# Tuning a nanobody against the sulfurtransferase GlpE

The target, thiosulfate sulfurtransferase GlpE from Usitatibacter: MANAPVVREIPATELKAMFDRGETFELIDVRTRAERSIAEIHGSRLLDQGSYDALTQLDHDTPLVFTCHHGERSRQAAQHFAQLGFENVSNVSDGIDGWSLSVDPGVRRY

The starting nanobody (VHH): QVQLQESGGGLVQAGSSLRLACAATGSDLSMVAMGWYRQAPGKQRGMVAIIATRGRAFYADSVKGRFTISRDNAKNTVYLQMNSLKPEDTATYYCHADGEKYYFETLELYSYWGQGTQVTVSS

At the outset, the binder's framework and CDR2 meet a target helix carrying Arg33, Ala34, Ser37 and Ile38. CDR3 reaches from the start of that helix across to target Leu47, Tyr52 and His80. Numbering is sequential along each chain, with no antibody scheme.

Every structure here, and every gain, loss or neutral effect, is a computational estimate rather than a measurement. Each step changes binder residues in the parent, meaning the best design so far.

## Step 1

Phe104 to Thr and Leu107 to Tyr come together. Phe104 lies against target Leu47, Gln76, Ala77 and His80, and Leu107 against target Tyr52.

The variant is predicted to be far less able to bind, and is dropped. It has no reliable placement on the target, though losing the large nonpolar ring is a plausible cost.

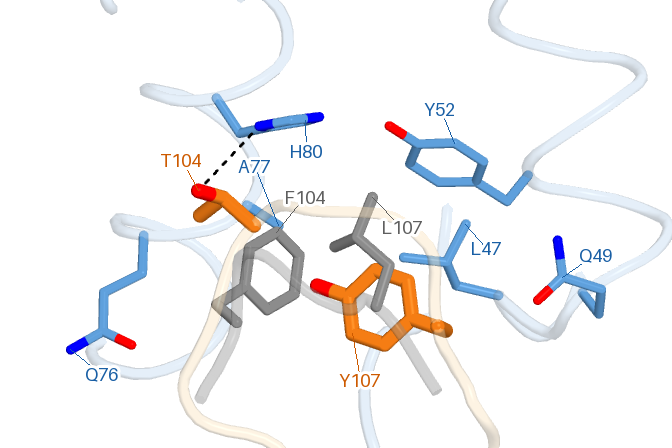
Phe104 to Thr and Leu107 to Tyr, with old side chains gray, new ones orange, and target residues, including Leu47, Tyr52 and His80, blue. Only one of the repeated predictions is pictured each time, with dashes for its possible hydrogen bonds; the text goes by what most predictions agree on, which may be fewer bonds.

## Step 2

The changes are Phe58 to Tyr, Glu100 to Gln, Lys101 to Gly and Glu108 to Val. Phe58 touches target Ile38, Arg108 and Tyr110, Glu108 grazes target Gln49, and the other two make no lasting contact.

Modelled association seems to improve, and this becomes the parent. The binder shifts: Gln100 meets target Thr32, Val108 covers target Leu47 and Asp48, and Asp98 gains a hydrogen bond to the target's Arg33 backbone. Tyr58 loses target Arg108, while Phe104 stops packing against target Gln76, Ala77 and His80. Replacing an acid near target Asp48 may help, but no change is isolated.

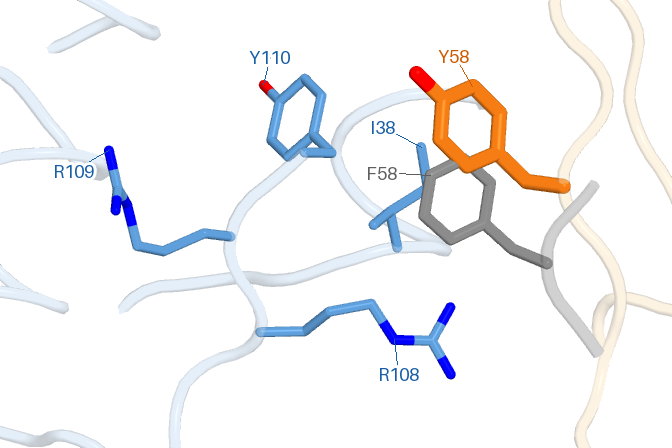
Phe58 to Tyr beside target Ile38, Arg108 and Tyr110.

## Step 3

Next come Asp98 to Gly and Tyr103 to Leu. Asp98 hydrogen-bonds to target Thr32 and the backbone of Arg33 and Ala34. Tyr103 rests on target Gln49, Tyr52 and Asp53, hydrogen-bonding to the last.

The pair likely disfavors complex formation in the model, so the parent stays. The binder sits differently, with Gly98 grazing target Gln49 and Tyr52 and Leu103 making no stable contact. Neither new side chain can hydrogen-bond, which may explain the move.

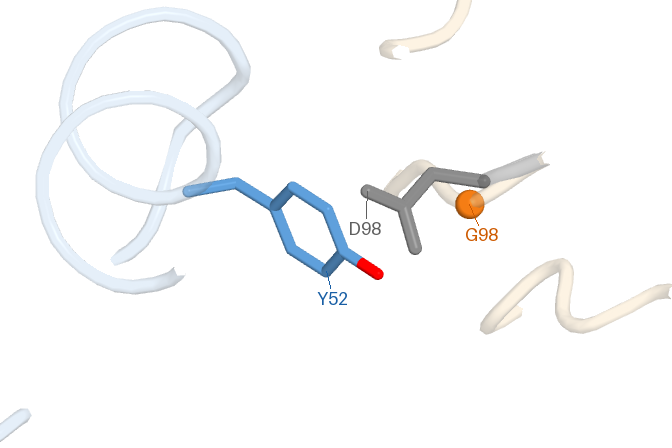
Asp98 to Gly near target Tyr52, with the old binder laid onto the new pose.

## Step 4

Tyr103 to Phe removes the hydroxyl beside target Asp53. Thr106 to Lys replaces a residue that touches target Tyr52, Ala77 and His80 and hydrogen-bonds to that histidine.

This variant is expected to be much less able to bind, and is set aside. No dependable complex emerges. Either the missing hydroxyl or the long, charged lysine could be responsible.

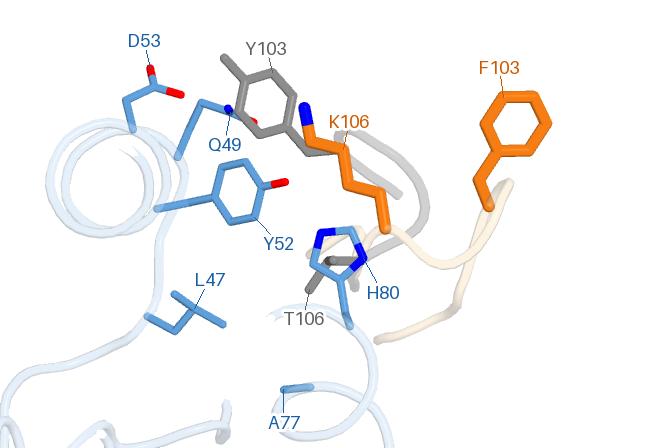
Thr106 to Lys and Tyr103 to Phe among target Tyr52, Asp53, Ala77 and His80.

## Step 5

This step combines Phe104 to Gly, Leu107 to Val, Leu109 to Tyr and Ser111 to Tyr. Phe104 contacts target Tyr52 and, through its backbone, His80, while Leu107 brushes target Val30 and Leu47. Leu109 touches target Thr32, Arg33 and Leu46, and Ser111 hydrogen-bonds to that arginine.

Predicted association seems to deteriorate, and the parent is kept. Tyr109 retains the leucine's contacts, but Gly104 disengages and Tyr111 meets target Arg33 without a hydrogen bond. The binder shifts, taking its Tyr37 and Met47 off target Ser37, perhaps to accommodate the bulkier rings.

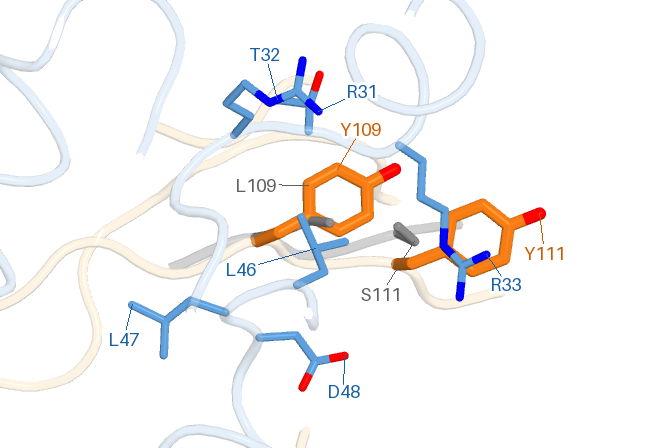
Leu109 to Tyr and Ser111 to Tyr near target Thr32, Arg33 and Leu46.

## Step 6

Tyr59 to Met accompanies Tyr103 to Ser. Tyr59 only skims target Arg108, whereas Tyr103 spans target Gln49, Tyr52 and Asp53.

By prediction, the pair strongly disfavors complex formation, and neither change is kept. The binder finds no convincing position. Ser103 is the likelier cause, given how much more contact the ring it replaces makes.

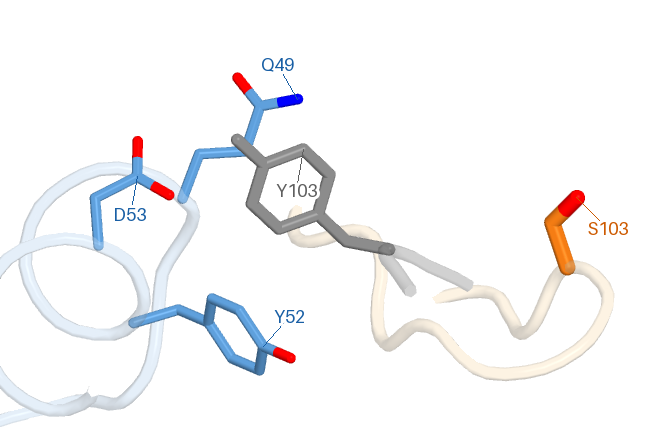
Tyr103 to Ser near target Gln49, Tyr52 and Asp53, with the variant laid onto the parent's pose.

## Step 7

The changes are Ile50 to Arg, Asp98 to Asn, Tyr103 to Asn and Phe104 to Leu. Ile50 covers target Ala34 and Ile38, Asp98 bonds around target Thr32, and both aromatics touch target Tyr52.

The variant is computed to be far less able to bind, and is discarded. Without a trustworthy structure, the new charge at a nonpolar patch is just one of several suspects.

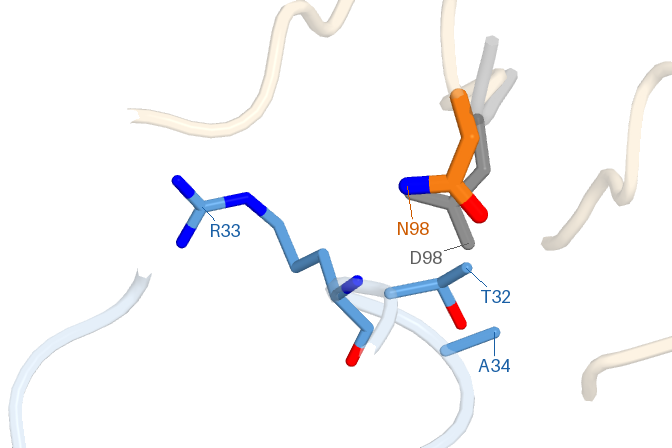
Asp98 to Asn by target Thr32, Arg33 and Ala34, with the variant laid onto the parent's pose.

## Step 8

Thr106 to Glu is made alone, at the contact with target Tyr52, Ala77 and His80.

Modelled association seems to deteriorate sharply, so threonine stays. No reliable arrangement is found, suggesting that this spot tolerates glutamate's length or charge poorly.

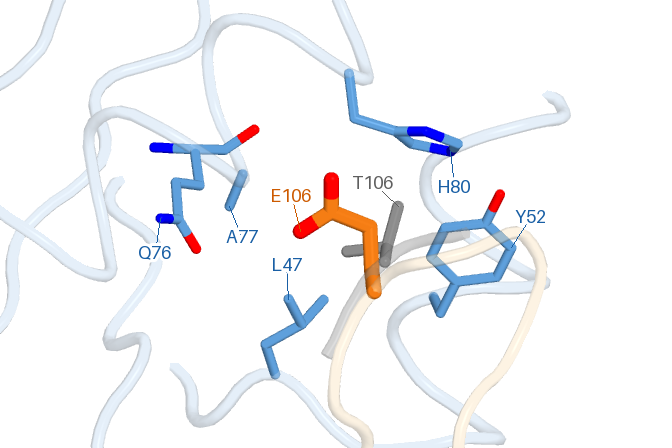
Thr106 to Glu beside target Tyr52, Ala77 and His80.

## Step 9

Asp98 to Glu lengthens the acid bonded to target Thr32, Arg33 and Ala34, while Tyr103 to Lys replaces the ring beside target Asp53.

The model has these strongly disfavoring complex formation, and the parent stands. The binder's placement is uncertain. Keeping one charge and offering target Asp53 an opposite one apparently cannot substitute for the original shapes.

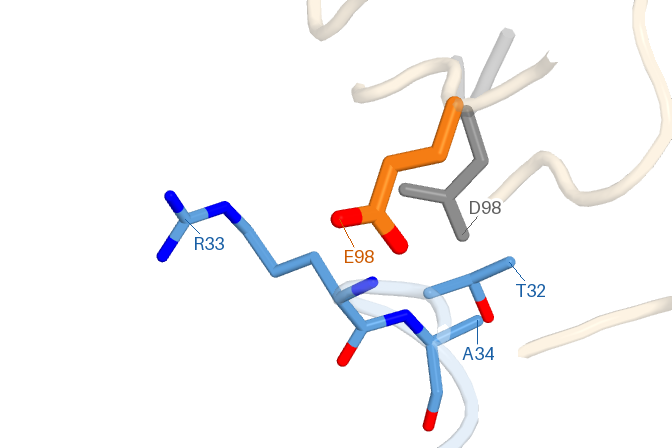
Asp98 to Glu by target Thr32, Arg33 and Ala34, with the variant laid onto the parent's pose.

## Step 10

Thr106 to Val swaps a hydroxyl for a methyl in the residue hydrogen-bonded to target His80.

The variant is predicted to be better able to bind, and becomes the parent. Valine loses that bond but still fits against target Tyr52, Ala77 and His80. Binder Leu107 gains target Arg73, while Phe104 loses its backbone bond to target His80 and Leu109 leaves target Arg33. Taken with the glutamate and lysine variants, this suggests a preference for a compact, nonpolar side chain.

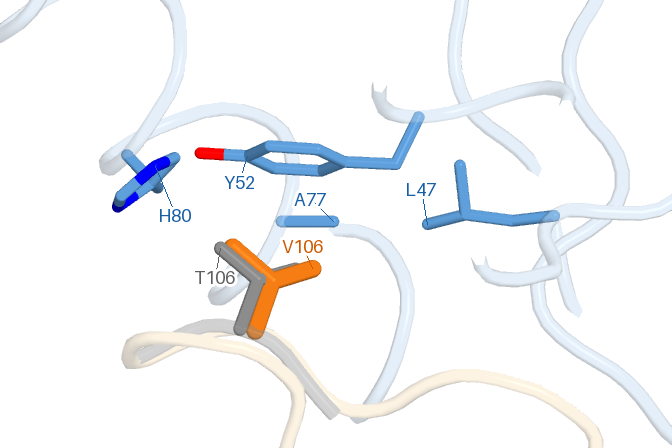
Thr106 to Val beside target Leu47, Tyr52, Ala77 and His80.

## Step 11

Asp98 to Ile joins Phe104 to Tyr, Val108 to Leu and Leu109 to Phe. Asp98 holds target Thr32 through Ala34, Phe104 touches target Tyr52, and the other two line target Leu46 through Asp48.

Computed association seems to deteriorate greatly, and the parent remains. The binder docks differently, with Ile98 on target His80, Gln83 and Leu84, and Phe109 on target Tyr52, Ala77 and His80. Losing the aspartate's hydrogen bonds may release the original arrangement.

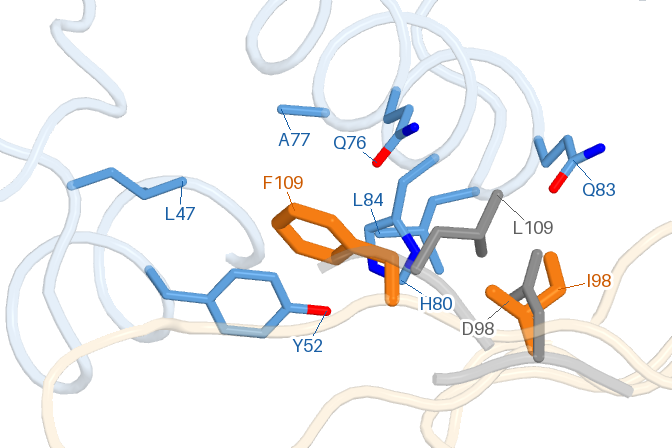
Leu109 to Phe and Asp98 to Ile near target Tyr52, His80 and Leu84, with the old binder laid onto the new pose.

## Step 12

Four neighbors change: Leu107 to Val, Val108 to Ala, Leu109 to Gln and Tyr110 to Arg. In order, their target contacts include Arg73, Asp48, Leu46 and Gln49, the last with a hydrogen bond.

The set is expected to disfavor complex formation heavily, and is not kept. No clear binding mode remains, possibly because this stretch loses so much nonpolar surface.

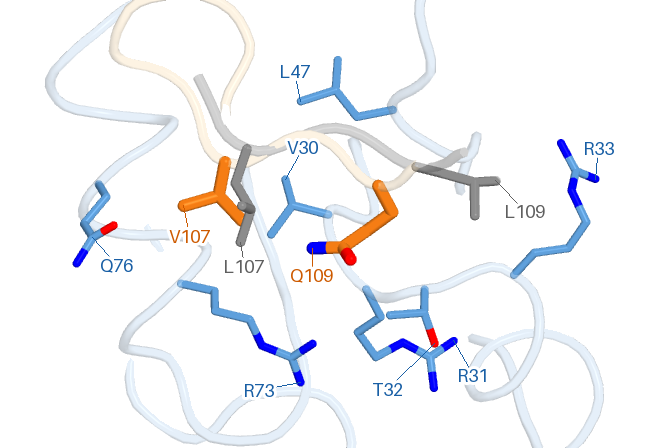
Leu109 to Gln and Leu107 to Val near target Thr32, Leu47 and Arg73.

## Step 13

Here the changes are Asp28 to Thr, Gln100 to Leu, Phe104 to Leu and Leu109 to Ala. Asp28 has no regular partner, and Gln100 hydrogen-bonds to target Arg73 and the Val30 backbone. Phe104 touches target Tyr52, and Leu109 target Thr32 and Leu46.

The variant is predicted to be about as able to bind, so the parent stays. Leu100 loses the hydrogen bonds, Leu104 keeps target Tyr52, and Ala109 keeps target Leu46. The changes could be individually harmless or could cancel out.

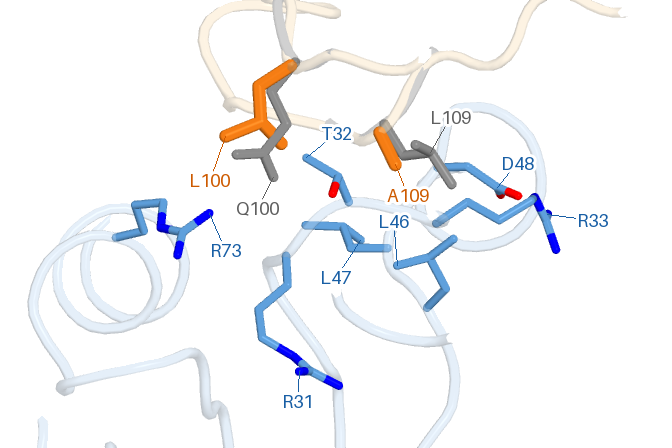
Leu109 to Ala and Gln100 to Leu near target Thr32, Leu46 and Arg73.

## Step 14

Tyr58 to Ala comes with Tyr103 to Pro, Phe104 to Ile and Leu107 to Ala. Tyr58 lies on target Ile38 and Tyr110, the next two share target Tyr52, and Leu107 meets target Arg73.

Modelled association seems to deteriorate severely, and the variant is dropped. There is no credible complex to inspect, but lost ring contacts and proline's backbone constraint could both contribute.

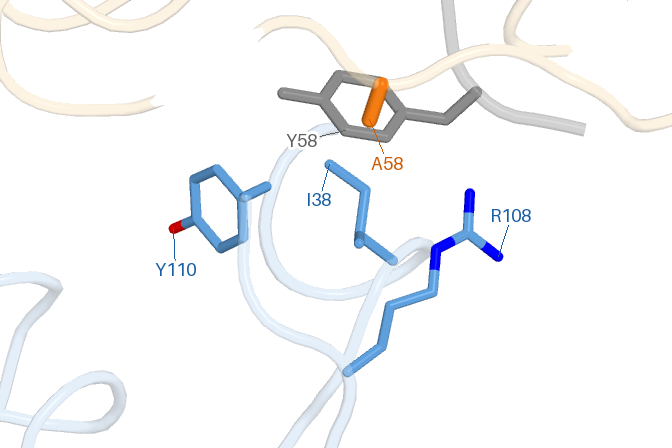
Tyr58 to Ala beside target Ile38, Arg108 and Tyr110.

## Step 15

Arg56 to Thr is paired with Leu107 to Asn. Arg56 grazes target Tyr110, and Leu107 leans on target Arg73.

These likely disfavor complex formation in the model, leaving the parent in place. Thr56 makes no lasting contact, and Asn107 only brushes target Leu47. Leucine may suit the arginine's aliphatic stem better than a polar amide does.

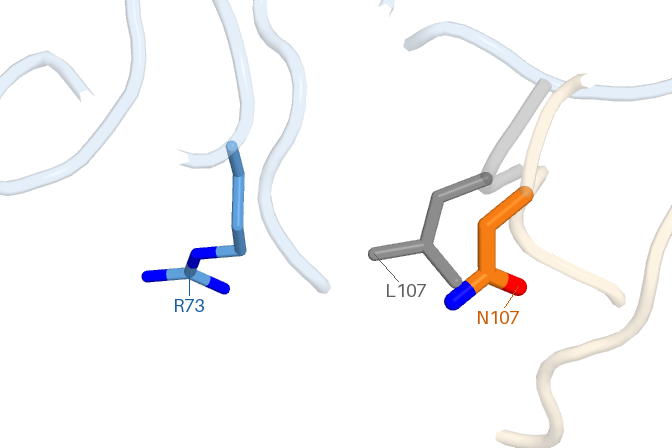
Leu107 to Asn near target Arg73.

## Step 16

Phe104 to Leu and Leu109 to Ala return on their own. Phe104 touches target Tyr52, while Leu109 touches target Thr32 and Leu46 and bonds backbone to backbone with target Leu47.

The variant is predicted to be far better able to bind, and is carried forward. The smaller residues keep all those contacts except Thr32, and binder Gln100 gains a hydrogen bond to the target's Arg31 backbone. Less bulk may let the loop settle, though the contacts hardly explain so large a gain. By comparison, the other two changes in step 13 appear costly, more probably Gln100 to Leu.

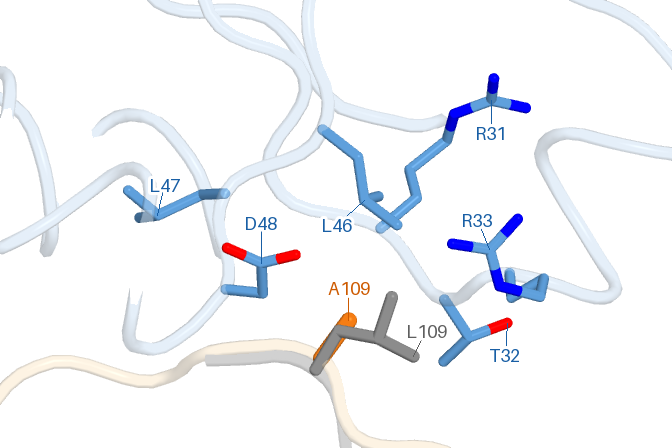
Leu109 to Ala beside target Thr32, Leu46 and Leu47.

## What this target wants

The best design overall combines steps 2, 10 and 16: QVQLQESGGGLVQAGSSLRLACAATGSDLSMVAMGWYRQAPGKQRGMVAIIATRGRAYYADSVKGRFTISRDNAKNTVYLQMNSLKPEDTATYYCHADGQGYYLEVLVAYSYWGQGTQVTVSS

It is predicted to bind far better than the start, with a confidently modelled interface.

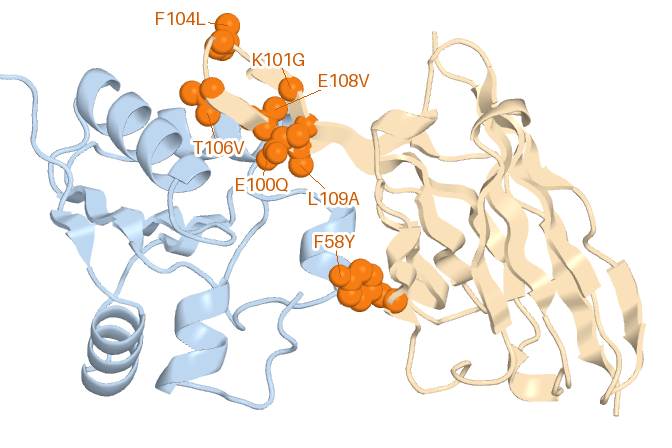
The whole final complex, with the target pale blue, the binder pale orange and side chains that differ from the start as orange spheres.

The predictions favor a binder whose CDR3 supplies well-placed hydrogen bonds: Asp98 to target Thr32 and the adjoining helix backbone, Gln100 to target Arg31 and Arg73, Tyr103 to target Asp53, and Ser111 to target Arg33. Binder Tyr37, Met47, Ile50 and Tyr58 cover the target helix from Ala34 to Ile38.

Elsewhere in CDR3, they favor modest nonpolar side chains: Leu104 and Val106 on target Tyr52, Leu107 on target Arg73, and Val108 and Ala109 along target Leu46 to Asp48.

They argue against long, charged residues at binder position 106, and against replacing Asp98 or Tyr103. Every variant altering either of those two fares worse, although neither is ever changed alone.